User: A tyrosine between an aspartate and a glycine marks one loop of this site on the dinitrogenase iron-molybdenum cofactor biosynthesis domain-containing protein from a Candidatus Bathyarchaeota archaeon. How does a 66-residue minibinder meet it?

Target: MVKLKIAVPTKAYAGLEDVVSEVFGKAKTFTIVEVENGQIRNVHVIDNPAASYDYGSGPVAVKTLADLKVDFVLAAELGPGASGLLEHHNIRKVLVKPNTKVSDAVKENVAKLKV

Starting binder: SEILEAIKAFAKEYYDDEEDIELMIEILYDYYMFIVEEDGPMSPEEFIKWLRKNAKKFDFKRRRKQ

Here is the predicted structure of the unmutated complex.
Amino acid sequence: MVKLKIAVPTKAYAGLEDVVSEVFGKAKTFTIVEVENGQIRNVHVIDNPAASYDYGSGPVAVKTLADLKVDFVLAAELGPGASGLLEHHNIRKVLVKPNTKVSDAVKENVAKLKV
Amino acid sequence: SEILEAIKAFAKEYYDDEEDIELMIEILYDYYMFIVEEDGPMSPEEFIKWLRKNAKKFDFKRRRKQ
Repeated sequence: MVKLKIAVPTKAYAGLEDVVSEVFGKAKTFTIVEVENGQIRNVHVIDNPAASYDYGSGPVAVKTLADLKVDFVLAAELGPGASGLLEHHNIRKVLVKPNTKVSDAVKENVAKLKV
Repeated sequence: SEILEAIKAFAKEYYDDEEDIELMIEILYDYYMFIVEEDGPMSPEEFIKWLRKNAKKFDFKRRRKQ
């Protein structure tokens, strides 16, 4: 049984119908998708506590996801600093295009998430 | 560079072992780069000030001998 927790930086509260945000650290929300054996089992949306930071929102966002025990982030292109910090926390990234629907991003990348 | 030297000095406040210091330098440089990527330029002094303000949040462990 393979159970994975996926975070997607998102723009609102629409869950699977929301879209991947262009930004990570200052994203309004993170949509948390739980996948079990390749199937979506649970979806919930959290406010990103880092969004209110003037500086340092990125590291705060990563810490937030690490505390939630996220396995994967599906996000738009991330720079070397973002990638390095995610790796430090054992969070794997999967590159997706901004404004991709959350459900599509998860389904299109499910094979990478199983491996 | 000025940023790497500032980071190294900060890391040495927490660790004595060279391998631990080098790892901390790598991690803190990733913090810096991520901040610059999202928030724009930050001086070494501003970054160290930010680190000190937020040290408890990120669970930096002091490893100095008693």

Model: That tyrosine is target Y55, which binder I35, D39, M42 and W50 all touch. The binder's second helix also runs past the target's F24–K26 loop and its helices around P59 and G81, while the third helix lies by target P59 and V60. All structures and binding effects here are computed, not measured, and may be mistaken.

User: What does Y31S do, in the second helix?

Model: It scores far above the start and becomes the running best. Tyrosine lies against target P59 and L85, whereas serine touches only P59. A gain despite less contact suggests that the ring crowds the two helical surfaces.

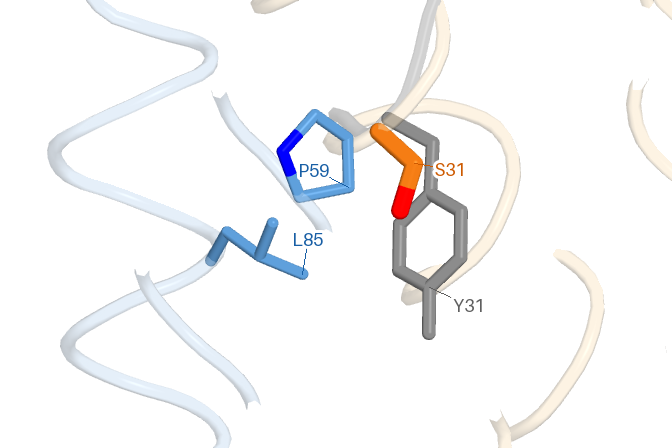
Y31S beside target P59 and L85, with the old side chain gray, the new one orange and target residues blue. Here and below, any dashes link polar atoms that lie close in one sampled model; the text counts only contacts that most of the models share.

User: And E26D+F34M+K57N+F58Y?

Model: The set is predicted to be neutral, so the running best stands. Methionine at 34 fills the same target pocket as phenylalanine, lined by F24, G58, P59, V62, G81 and A82. In the third helix, binder N57 loses the hydrogen bond to target Y53, and Y58 retains only target P59, at no evident net cost.

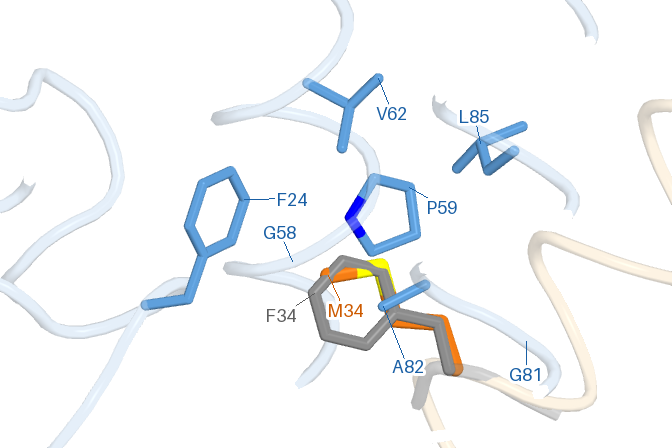
F34M among target F24, P59, V62 and A82.

User: What about D30Y?

Model: It scores level with the running best and is not kept. Both side chains rest on target G84 and L85, but tyrosine gives up aspartate's hydrogen bond to H88, which therefore looks dispensable.

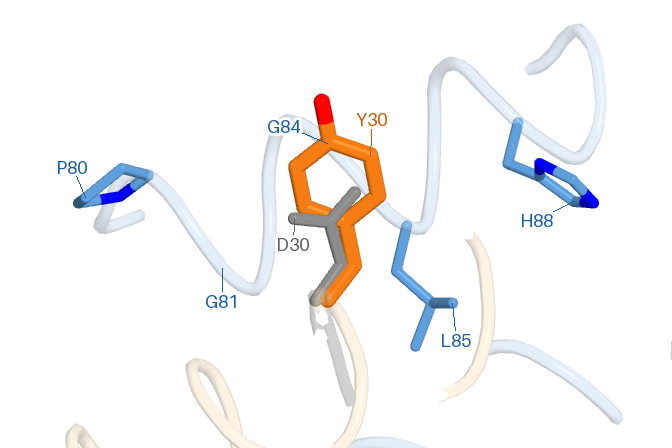
D30Y near target G84, L85 and H88.

User: How does E38A fare?

Model: It is a poorer predicted binder. Glutamate hydrogen-bonds to target S57 and the backbone of G25, while alanine makes no lasting contact. Binder E37 also loses its bond to the backbone of target A82. A long polar side chain probably helps anchor this end of the helix.

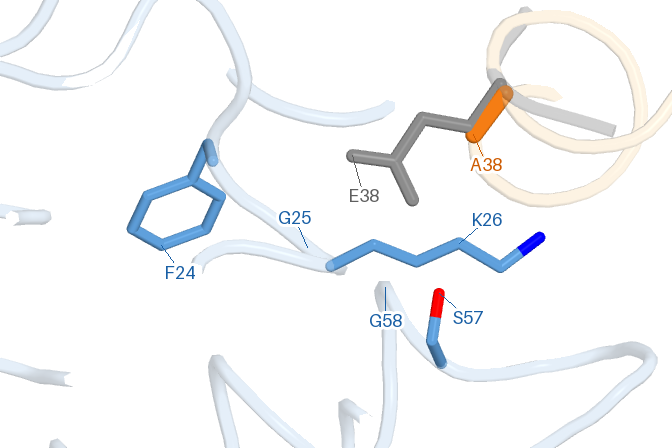
E38A by target G25, K26 and S57.

User: And D39E, next door?

Model: The score is essentially unchanged, as is the running best. Glutamate loses the salt bridge to target K26 but still touches it and Y55, and bonds to the backbone of both G56 and S57. Binder E38 lets go of target S57, so the polar contacts seem to be reshuffled without gain.

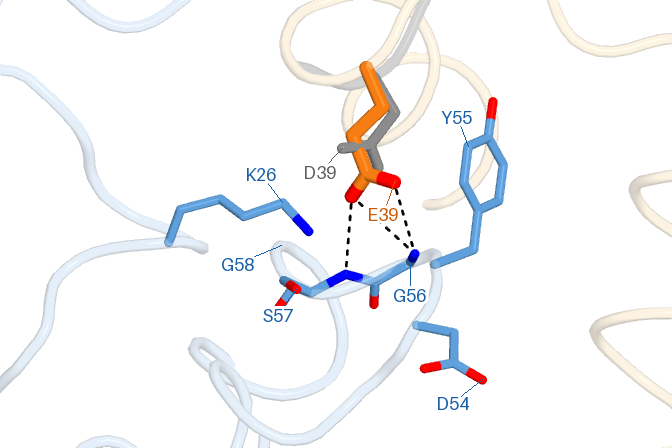
D39E with target K26, Y55, G56 and S57.

User: What comes of I35L+E37R+P41E+K57R?

Model: This candidate is far inferior by the score, and the prediction cannot place it reliably. In the running best, binder I35 covers target G56 and P59, and E37 accepts hydrogen bonds from the backbone of target G81 and A82. Arginine cannot accept those bonds, though any of the edits may contribute.

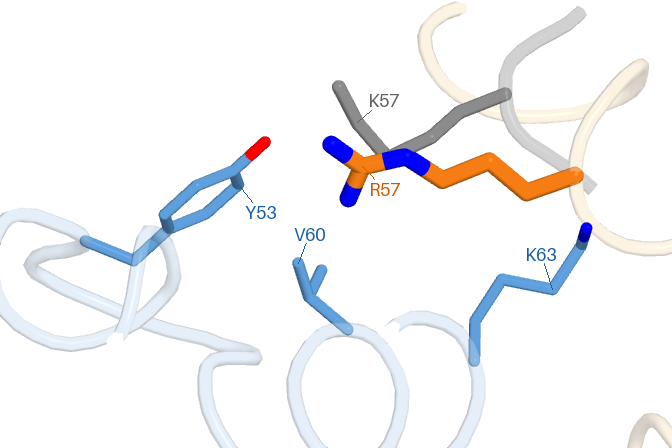
K57R, laid onto the earlier design's pose, near target Y53, V60 and K63.

User: And L23I+S31G+F34I+M42L?

Model: It scores far below the running best, and its binding mode is uncertain. Glycine at 31, opposite target P59, may loosen the helix, and branched isoleucine may fit the pocket by target F24 less well than phenylalanine. These effects cannot be separated.

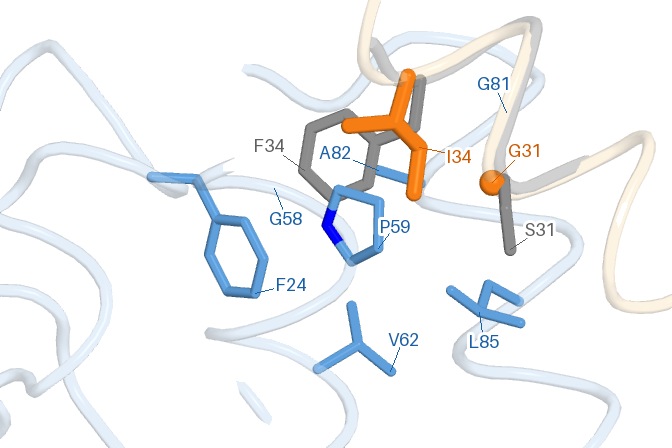
F34I and S31G facing target F24, P59 and V62.

User: How about E38H+G40F+N54M+F58R?

Model: Together they are predicted to be strongly deleterious, with no dependable docking. They remove the glutamate that bonds to target G25 and S57, put a ring in place of a loop glycine, and bring a positive charge where binder F58 meets target K63. Each is a plausible liability.

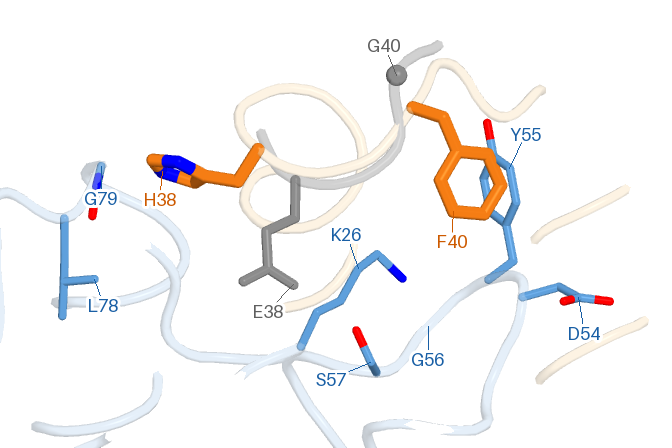
E38H and G40F, laid onto the earlier design's pose, near target K26, Y55 and S57.

User: What of D30W+F34Q+I35H+D39I?

Model: This is a much poorer predicted binder, whose position on the target is unresolved. Polar groups replace the nonpolar ones by target P59, and isoleucine cannot form binder D39's salt bridge to target K26. That reversed pattern may explain the drop.

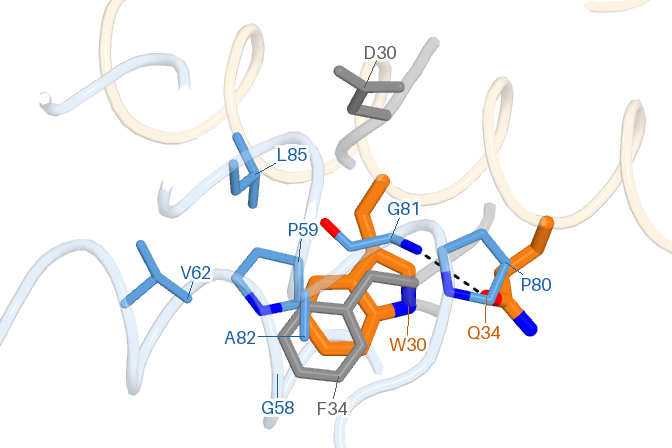
D30W and F34Q by target P59, G81 and L85.

User: And I27L+D30Y+K57L+D59G?

Model: It is superior by the score, and the whole set enters the running best. Binder L27 reaches target H89 as well as H88, and binder E26 takes up the H88 hydrogen bond that Y30 gives up. Binder L57 keeps target V60 but loses Y53, and position 59 makes no stable contact either way. D30Y alone is neutral, so the gain seems to need at least one of the other edits.

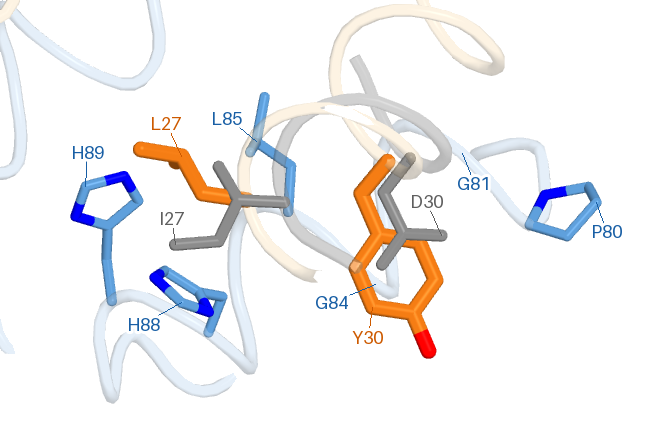
D30Y and I27L along target G84, L85, H88 and H89.

User: What happens with L23R+F34N+I35Y+N54Y?

Model: The candidate scores far below the new running best. Binder R23 gains a bond to the backbone of target H88, but N34 no longer reaches target F24 or V62, and Y35 trades target P59 for Y55. An underfilled pocket could outweigh the added bond at the edge.

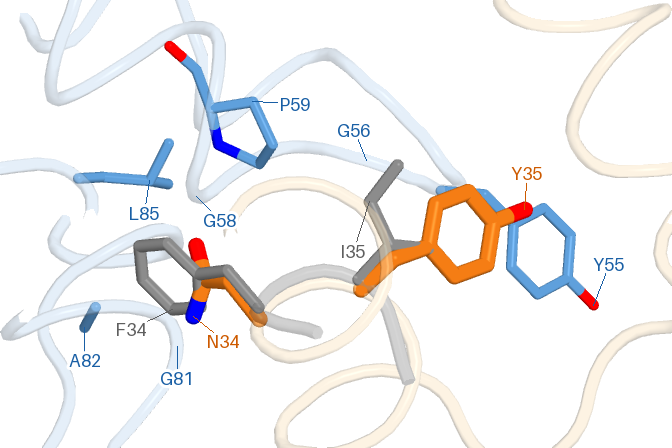
F34N and I35Y near target Y55, P59 and A82.

User: And Y30E+E37Q+E38Q+N54S?

Model: The predicted effect is heavily deleterious, and no trustworthy complex emerges. Binder E37 and E38 bond to target backbone at G81 and A82 and at G25, K26 and G58. Backbone NH groups suit carboxylates, so neutralizing both may be costly, as may putting a charge against target L85.

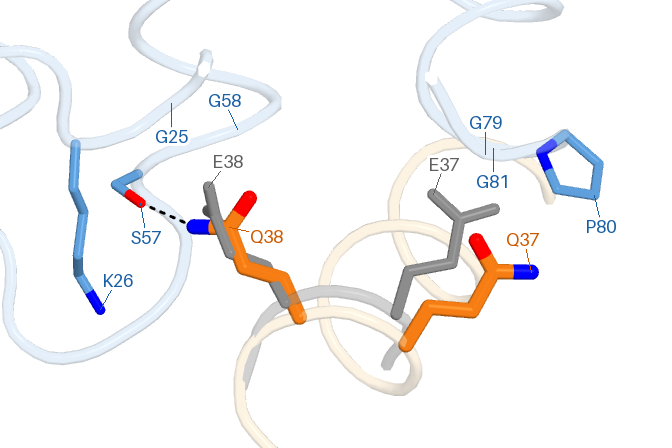
E38Q and E37Q by target G25, K26, S57 and G81.

User: How does S31N+F58W compare?

Model: It is far inferior by the score. Tryptophan touches target P59 and K63 just as phenylalanine does. Asparagine reaches target L85, as the original tyrosine did, and binder E26 loses its bond to target H88. Renewed crowding at 31 is plausible, but tryptophan's bulk could also matter.

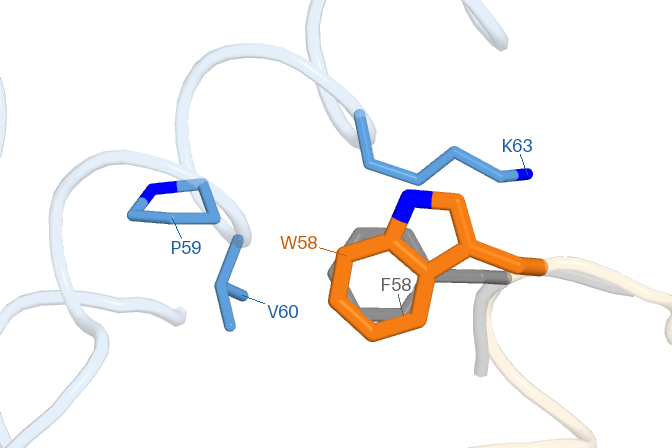
F58W against target P59, V60 and K63.

User: What about M33Y+E37M?

Model: The pair makes a much poorer predicted binder. Tyrosine retains methionine's contacts with target P80 and G81, but M37 cannot replace the glutamate's backbone bonds and disengages. Binder F34 also loses target V62, and E38 loses target G25. Either edit could be responsible.

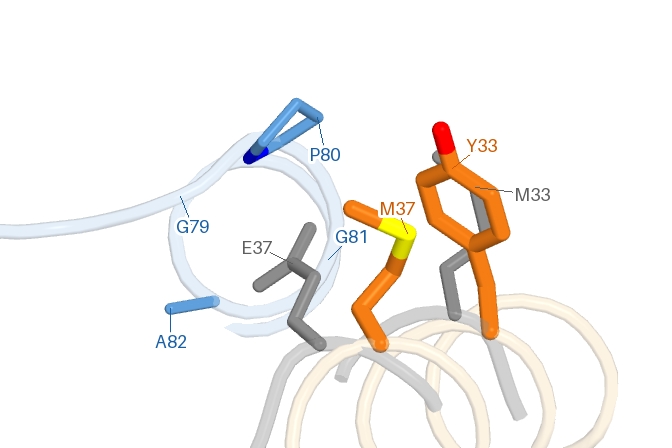
E37M and M33Y beside target G79, P80, G81 and A82.

User: And L27A+E37Q?

Model: It scores on a par with the running best, which stays. Alanine keeps target H88 but not H89, and glutamine only grazes target G79 and P80. Target V62 and G25 slip away as in the previous candidate, so neither those losses nor binder E37's missing bonds readily explain that large drop.

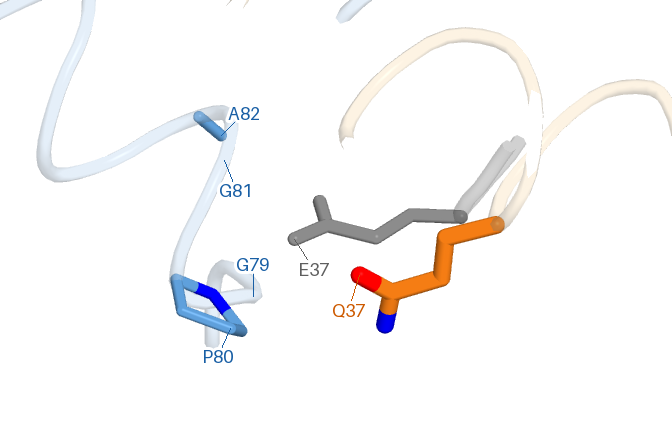
E37Q near target G79, P80, G81 and A82.

User: What does L23T+F34Y+I35R+E38V do?

Model: It falls far below the running best by the score, without a credible bound arrangement. It brings a hydroxyl to the pocket by target F24, a charge by P59, and a valine unable to hydrogen-bond to S57. Any of these might be mismatched.

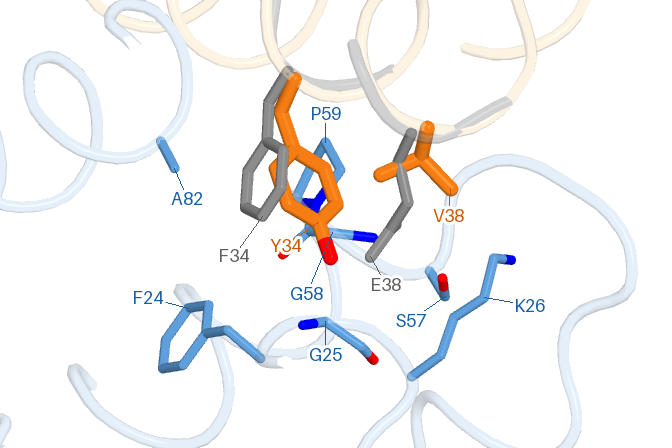
F34Y and E38V, laid onto the earlier design's pose, near target F24, G25, S57 and P59.

User: And E26L+F34L+D39S+F58M?

Model: These are predicted to be deleterious. Binder L26 leaves target H88, L34 falls short of target F24 and V62, and S39 loses the salt bridge to target K26 and the bond to G56. Binder M58 adds target V60, apparently too little to compensate.

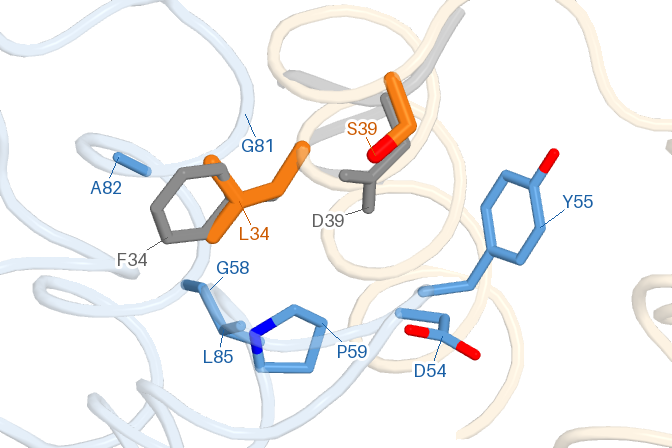
F34L and D39S with target Y55, P59 and A82.

User: What about L27I?

Model: Restoring isoleucine scores below the running best. It keeps target H88 but loses H89, and binder E37 and E38 lose some packing. Alanine also misses H89 without a net penalty, so isoleucine's branching near the backbone may be the likelier cause.

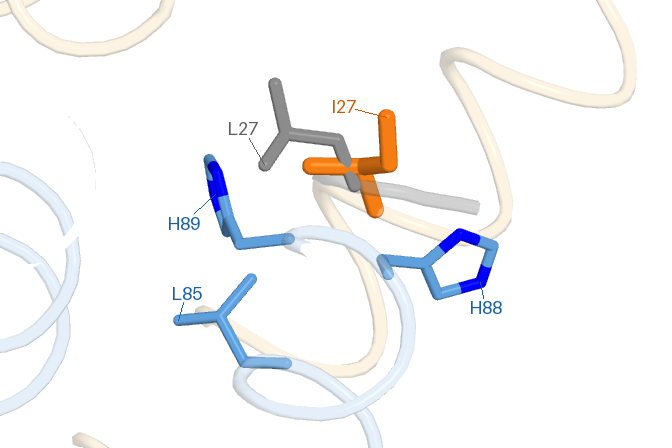
L27I beside target L85, H88 and H89.

User: And L27M+W50Y?

Model: This is a better predicted binder and becomes the running best. Methionine touches target H88 without H89. In the third helix, tyrosine shifts tryptophan's backbone hydrogen bond from target Y55 to G56 and leaves P59, while binder L57 gains target K63. The contacts do not clearly explain the gain or show which edit supplies it.

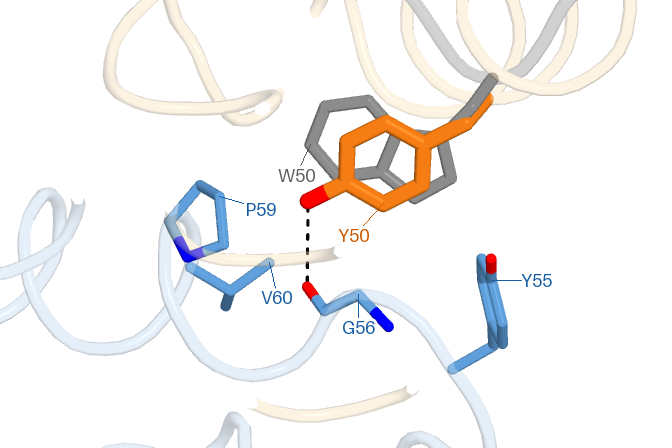
W50Y near target Y55, G56 and P59.

User: Which design is best overall?

Model: That last candidate, which carries I27M+D30Y+Y31S+W50Y+K57L+D59G. It scores far above the start and has a confidently predicted interface.

Final binder: SEILEAIKAFAKEYYDDEEDIELMIEMLYYSYMFIVEEDGPMSPEEFIKYLRKNAKLFGFKRRRKQ

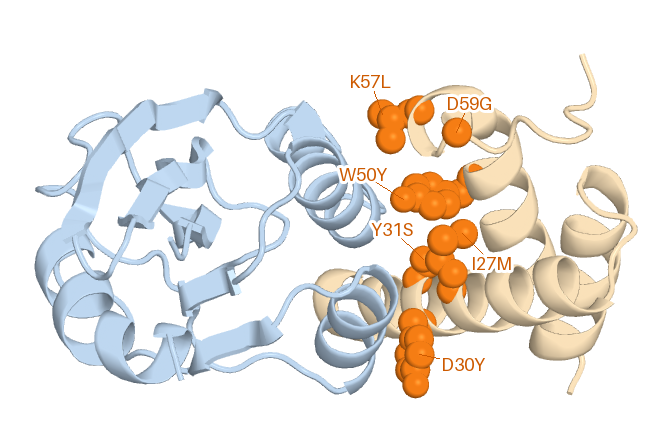
The final complex, with the target pale blue, the binder pale orange and the changed side chains as orange spheres.

User: What does this target want from a binder?

Model: The predictions favor a small serine at binder 31, opposite target P59, and a glutamate at 38 to bond with target S57 and nearby backbone. Single edits support both. They also favor phenylalanine or methionine at 34, reaching target F24 and V62, with isoleucine at 35, though that evidence comes from combined edits.

Binder 39 accepts either acid beside target K26 and G56, 37 tolerates glutamine in one pairing, and 30 takes aspartate or tyrosine. The best design puts methionine at 27 against target H88, tyrosine at 50 against target G56, and nonpolar residues at 57 and 58 over target V60.

The predictions argue against tyrosine at 31, isoleucine at 27 and trimming 38 to alanine. Less certainly, they disfavor polar or branched replacements at 34 and changing several central contacts at once.